Engineer: The target is the putative catalytic core domain of a MazG NTP pyrophosphohydrolase from Lactobacillales: MKELQKRILQNKIDHGFNTSDIKFELLCLYGETNELFKAWLKDDEENIKEELADVAIFLLGISEMLEVDLEAEILKKMEINEKRVYKNDGEKQ

The starting design is an 89-residue minibinder: MTPEARELKALAKRVFKQGERALASGKLKDYLDAFDSHVEAQKALVAVHKFLADNGLRESPDMQLLLSLAKENRRINGRIKAAIIKAKQ

Computed backbone of the complex, before any changes:
């Protein structure tokens, strides 16, 4: 995942895109989550795959801009969640 | 105010009104139509944000307006999505 984060930021640099305005990137991320919801409503399997990738690309790009190793943070959070007791509806805590 | 921000504000007002009317109507078709409109408003928000940034207006009143419209779009659109999910149960 770290190599993907670097590739994503490098692609933004190569195209002269913004690499420091986190507010803009969060606005874009939110937008792609709506596109994913729209694809799901339409049962558009190919577009669902594309929008999942777009959401992930923005999330990984933001992580790199903030100097966060996202995979490391996911693994740390998963270890915490797996040790918790959850009983009601099976949702993570 | 830039013409881009003025047009965005006008668009947002129409879209937000449609969203509130859809939520009041309780009709799935109205929810779906309003959702499509809020998605288009989000695209306009992104486009105008890029315009303001490219023209040195990141720290402008127009940017502040945009961010407030983005917040309201998220609030109403979130309610519409929840209504769609509930209606399809």
């Amino acid at each position: 995942m770290k190599e993907l984060q670097k590739r994503i930021l490098q692609n933004k640099i190569d195209h002269g895109f913004n690499t420091s305005d986190i507010k803009f990137e969060l606005l874009c991320l939110y937008g792609e989550t709506n596109e994913l919801f729209k694809a799901w409503l339409k049962d558009d399997e190919e577009n669902i795959k594309e929008e999942l990738a777009d959401v992930a690309i923005f999330l990984l790009g933001i992580s790199e801009m903030l100097e966060v190793d996202l995979e490391a943070e996911i693994l740390k959070k998963m270890e915490i969640n797996e040790k918790r007791v959850y009983k009601n509806d099976g949702e993570k805590q | 105010m830039t013409p881009e921000a003025r047009e965005l504000k006008a668009l947002a007002k129409r879209v937000f009104k449609q969203g509130e009317r859809a939520l009041a109507s309780g009709k799935l078709k109205d929810y779906l139509d309003a959702f499509d409109s809020h998605v288009e408003a989000q695209k306009a928000l992104v486009a105008v944000h890029k315009f303001l940034a490219d023209n040195g207006l990141r720290e402008s009143p127009d940017m502040q307006l945009l961010l407030s419209l983005a917040k309201e779009n998220r609030r109403i659109n979130g309610r519409i999505k929840a209504a769609i999910i509930k209606a399809k149960q």

Where do they meet?

Analyst: The binder's second and third helices lie along a target helix running from Lys23 to Leu41, with Asp21 in the adjoining loop. The target offers hydrophobic Phe24 and Leu27 at one end, Tyr30, Asn34 and Glu35 in the middle, and Phe37, Lys38 and Leu41 at the other end. All structures and binding outcomes here are computed predictions, not measurements.

Engineer: What does alanine in place of Pro61, in the binder's third helix, do?

Analyst: Predicted affinity is about the same. Neither residue keeps a contact with the target. The template, meaning the best design so far, remains the starting sequence.

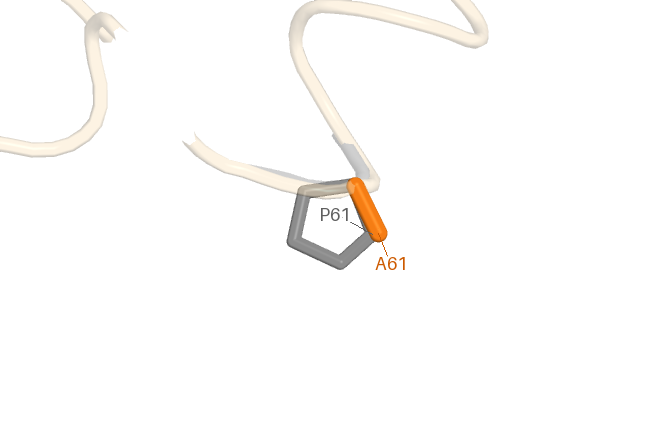
Alanine in place of Pro61, with the old side chain gray and the new one orange; target residues, otherwise blue, are too distant to appear. Dashes in these pictures mark polar contacts in a single prediction; the discussion ignores those that don't recur across predictions.

Engineer: And alanine in place of Val39, in the second helix?

Analyst: This swap is predicted to strengthen binding, and the mutant becomes the template. Both side chains only graze the target's Asn34 and Glu35, but the binder's Phe35 now reaches Asn34. A smaller residue may let the helices settle together, although some packing is lost elsewhere.

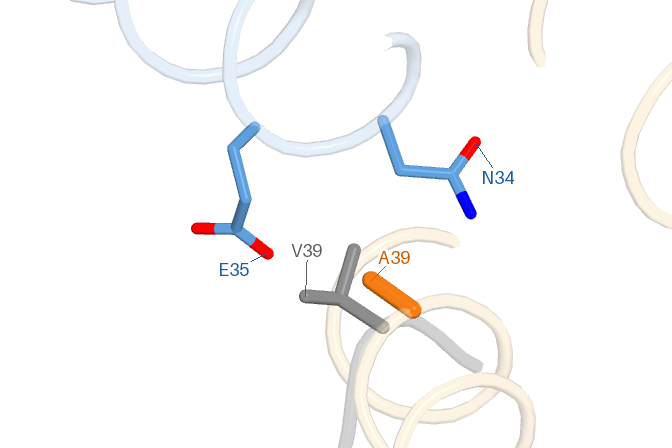
Alanine in place of Val39, beside target Asn34 and Glu35.

Engineer: What about arginine in place of Lys88, near the binder's end?

Analyst: The predicted effect is neutral, so the template stays. Either long, positive side chain rests against the target's Leu41.

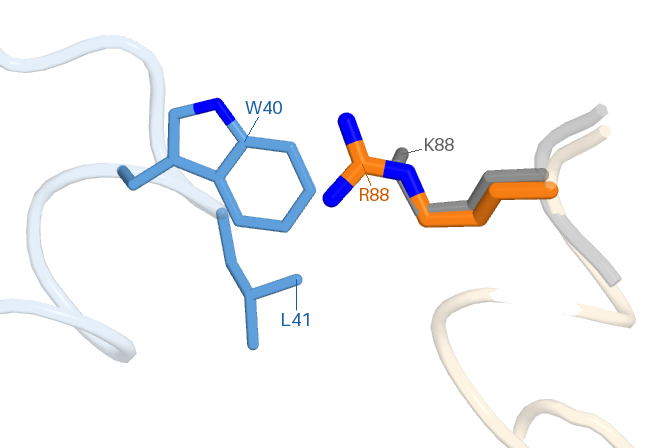
Arginine in place of Lys88, with target Trp40 and Leu41.

Engineer: How does glutamate in place of Phe35, in the second helix, fare?

Analyst: It is predicted to weaken binding. The ring covers the target's Asn34, Phe37 and Lys38, whereas glutamate keeps only Phe37. The binder's Asn77 also loses its hydrogen bonds to Tyr30 and Asn34. A charged group is probably a poor substitute for that broad nonpolar surface.

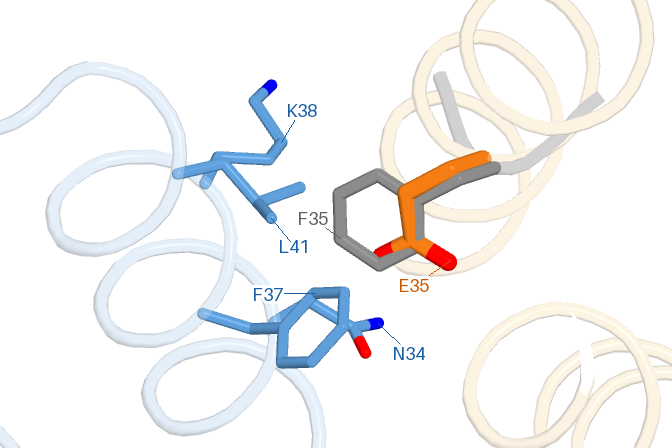
Glutamate in place of Phe35, with target Asn34, Phe37, Lys38 and Leu41.

Engineer: Lysine in place of Pro3, in the first helix?

Analyst: That is predicted to be harmless, but brings no gain and is not kept. Neither residue engages the target.

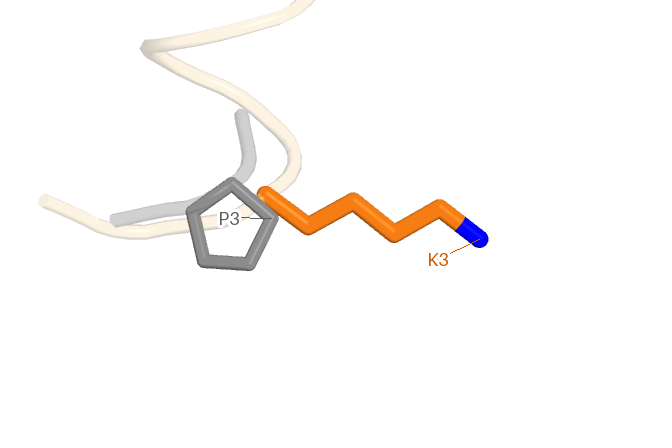
Lysine in place of Pro3, with no target residue near enough to draw.

Engineer: What happens with valine in place of His49, in the second helix?

Analyst: Predicted affinity is lower. Histidine lies against the target's Phe24 and Leu27, while valine touches only Leu27. It seems too short to span both, despite being more hydrophobic.

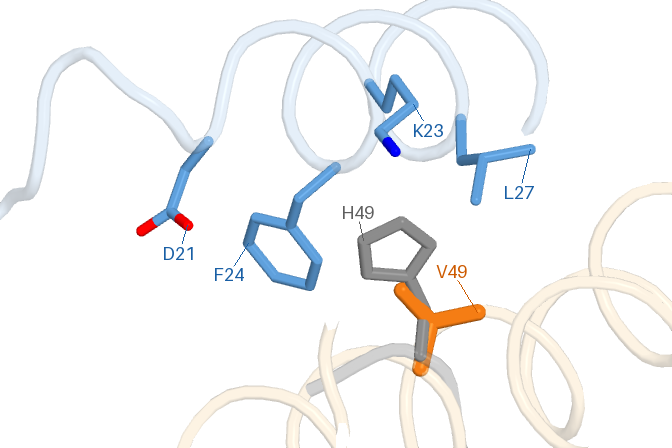
Valine in place of His49, with target Asp21, Lys23, Phe24 and Leu27.

Engineer: Suppose a mutant has tyrosine in place of Asp36, lysine in place of Arg58 and isoleucine in place of Lys81.

Analyst: Predicted binding hardly changes, and the template stays. Tyr36 gains packing against the target's Lys38 and Lys42, and Lys58 preserves the binder loop's salt bridge to Asp21. Ile81 still touches Phe37 but cannot hydrogen bond to Asn34, and the binder's Lys43 loses its salt bridge to Glu35. Gains and losses may cancel.

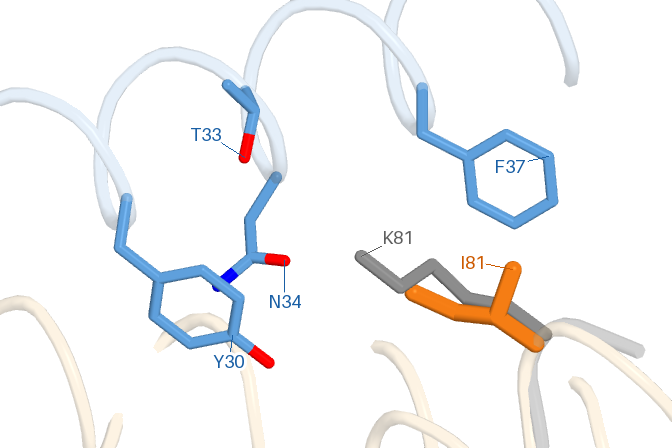
Isoleucine in place of Lys81, with target Tyr30, Thr33, Asn34 and Phe37.

Engineer: And aspartate in place of Phe35, isoleucine in place of Glu40 and glycine in place of Ala53, all in the second helix?

Analyst: The predicted effect is negative. Asp35 only brushes the target's Phe37 and Lys38, and the binder's Asn77 again loses both hydrogen bonds. Ile40 and Gly53 make no lasting contact. Losing the ring is a plausible cause, as with glutamate, but glycine could also loosen the helix, and the swaps cannot be separated.

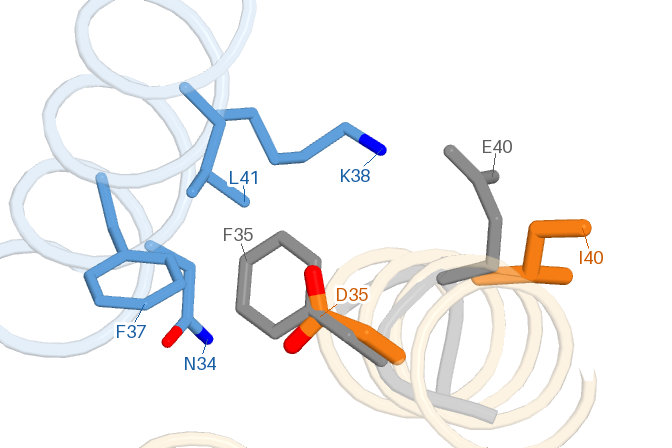
Aspartate in place of Phe35 and isoleucine in place of Glu40, near target Phe37 and Lys38.

Engineer: What about arginine in place of Glu20, isoleucine in place of Val46 and tyrosine in place of His49?

Analyst: Together they are predicted to be helpful, and all three enter the template. In the second helix, Tyr49 retains the target's Phe24 and Leu27, adds packing against Asp21 and Lys23, and hydrogen bonds to Asp21. Ile46 meets Phe24, Leu27 and Cys28, as valine does, while position 20 in the first helix stays out of contact. Tyrosine's reach and hydroxyl offer a likely explanation, though no mutant isolates it.

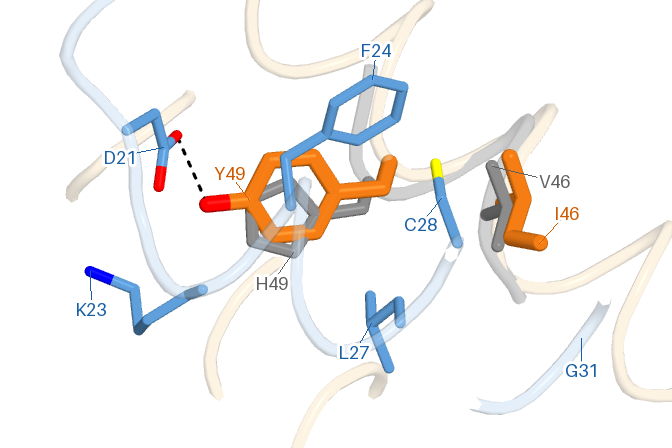
Tyrosine in place of His49 and isoleucine in place of Val46, with target Asp21, Lys23, Phe24, Leu27 and Cys28.

Engineer: How about leucine in place of Lys81, in the third helix?

Analyst: Predicted affinity is much lower. Leucine keeps the target's Phe37 but gives up the hydrogen bond to Asn34, and the binder's Tyr49 slips off Lys23. Lysine's polar tip probably matters. Yet the mutant carrying isoleucine here loses that bond without a net penalty, so its accompanying swaps may compensate, or side chain shape may count too.

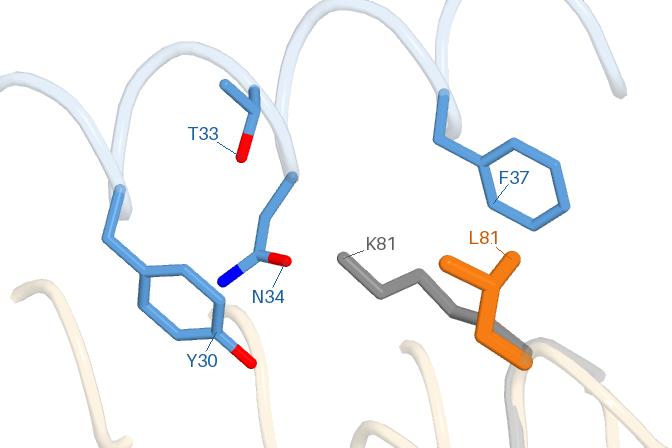
Leucine in place of Lys81, with target Tyr30, Thr33, Asn34 and Phe37.

Engineer: Glutamate in place of Asp36, in the second helix?

Analyst: There is no clear change in predicted affinity, so aspartate stays. The longer side chain turns a glancing contact with the target's Lys38 into packing and a salt bridge. Such a pair may gain little when water competes for both charges.

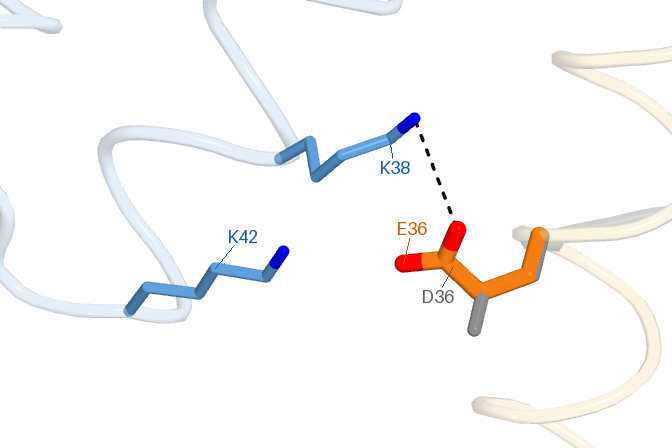
Glutamate in place of Asp36, with target Lys38 and Lys42.

Engineer: And phenylalanine in place of Lys50, farther along that helix?

Analyst: This swap is predicted to be harmful. Both residues lean on the target's Phe24, so the contacts do not explain the difference.

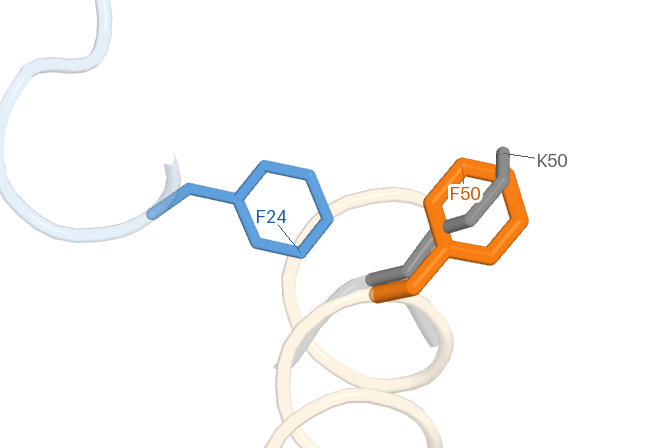
Phenylalanine in place of Lys50, beside target Phe24.

Engineer: What does histidine in place of Asn77, in the third helix, do?

Analyst: It is predicted to weaken binding. Asparagine hydrogen bonds to the target's Tyr30 and Asn34, whereas histidine merely rests against Asn34. The binder's Ala39 also loses contact with Asn34. The small amide apparently has a geometry that the ring cannot match.

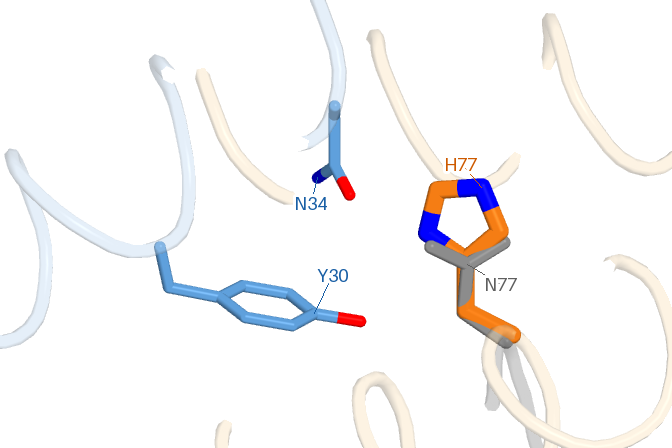
Histidine in place of Asn77, with target Tyr30 and Asn34.

Engineer: What about tyrosine in place of Phe35?

Analyst: The predicted effect is negative. Tyrosine keeps most of the packing and adds a hydrogen bond to the target's Asn34, but loses Leu41. Meanwhile, the binder's Lys81 loses its bond to Asn34, and Asn77 its bond to Tyr30. The added hydroxyl may disrupt an existing polar network.

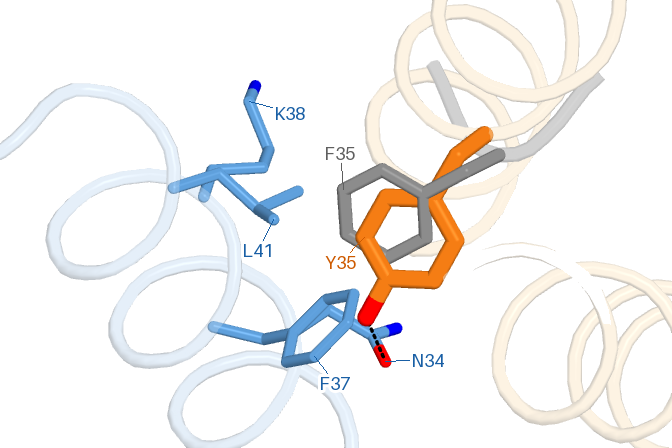
Tyrosine in place of Phe35, with target Asn34, Phe37, Lys38 and Leu41.

Engineer: Methionine in place of Ala70, in the third helix?

Analyst: That is predicted to weaken binding greatly. Methionine presses against the target's Leu27, which alanine scarcely reaches. However, the binder's Ile46 loses Leu27, Ala39 loses Asn34, and Asn77 loses its hydrogen bond to Tyr30. The extra bulk may wedge the surfaces apart.

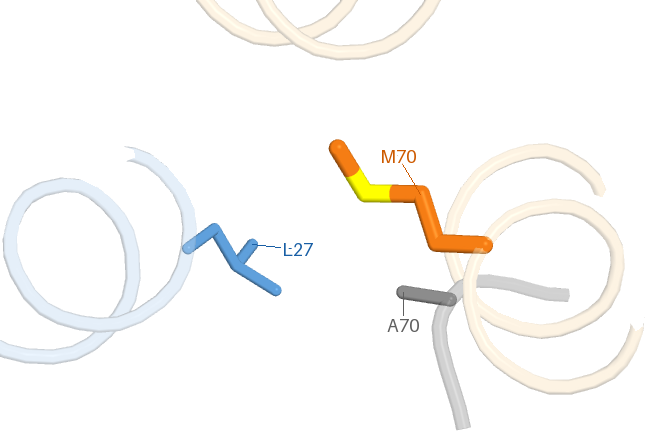
Methionine in place of Ala70, beside target Leu27.

Engineer: And tryptophan in place of Leu66, lysine in place of Asn77 and serine in place of Lys81, in that same helix?

Analyst: Predicted affinity is far lower. This mutant cannot be placed reliably on the target, so its contacts are unknown. In the template, Leu66 skims the target's Leu27, while Asn77 and Lys81 both hydrogen bond to Asn34. Crowding and lost bonds could each contribute.

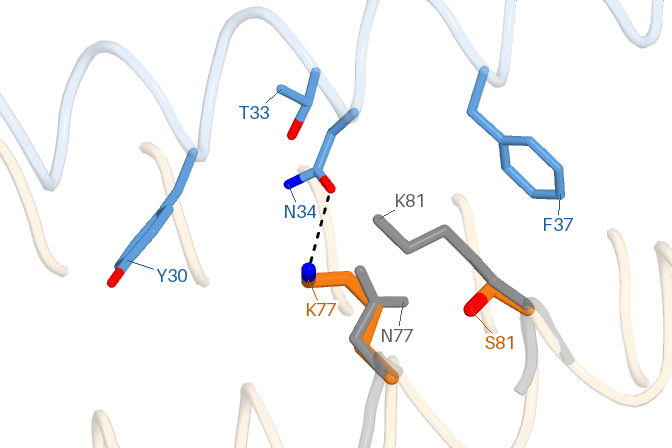
Serine in place of Lys81 and lysine in place of Asn77, with target Tyr30, Asn34 and Phe37.

Engineer: What about phenylalanine in place of Tyr31, asparagine in place of Asp36 and alanine in place of Pro61?

Analyst: The combination is predicted to be harmless, without improving on the template. Binder positions 31 and 61 hold no persistent contact before or after, and either residue at 36 only grazes the target's Lys38.

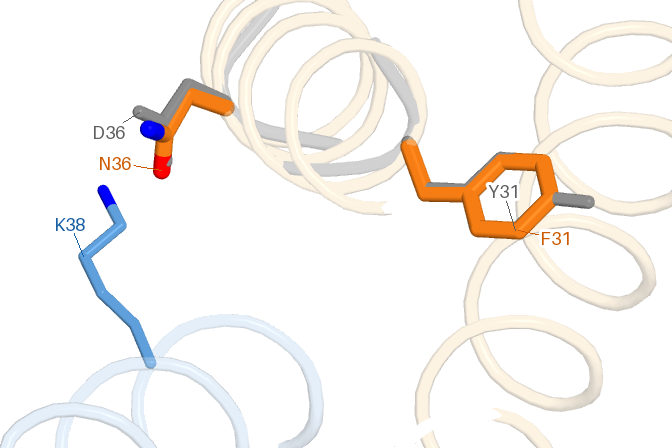
Asparagine in place of Asp36 and phenylalanine in place of Tyr31, with target Lys38.

Engineer: Which design is best overall?

Analyst: The one carrying Arg20, Ala39, Ile46 and Tyr49. Its predicted binding is far stronger than the starting design's, and its interface is modelled with confidence. Its sequence is: MTPEARELKALAKRVFKQGRRALASGKLKDYLDAFDSHAEAQKALIAVYKFLADNGLRESPDMQLLLSLAKENRRINGRIKAAIIKAKQ

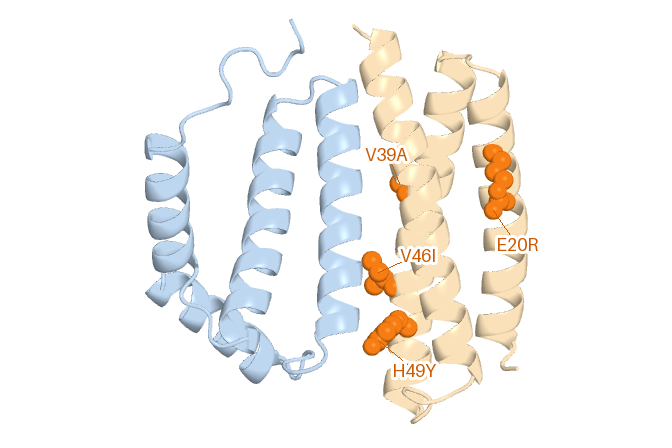
The final complex, with the target pale blue, the binder pale orange and the changed side chains as orange spheres.

Engineer: So what does this target want from a binder?

Analyst: The predictions favor two packed ends around a polar center. At one end, the binder's Ile46 and Tyr49 cover the target's Phe24 and Leu27, with Tyr49 and Arg58 also engaging Asp21. At the other, they favor phenylalanine at binder position 35, against the target's Phe37, Lys38 and Leu41. In between, the binder's Asn77 hydrogen bonds to Tyr30 and Asn34, and Lys81 to Asn34.

They also favor small side chains at binder positions 39 and 70, and lysine over phenylalanine at 50. They argue against an acid or an added hydroxyl at 35, valine at 49, histidine at 77 and leucine at 81. Be wary of a new contact that comes at the expense of the hydrogen bonds around the target's Tyr30 and Asn34.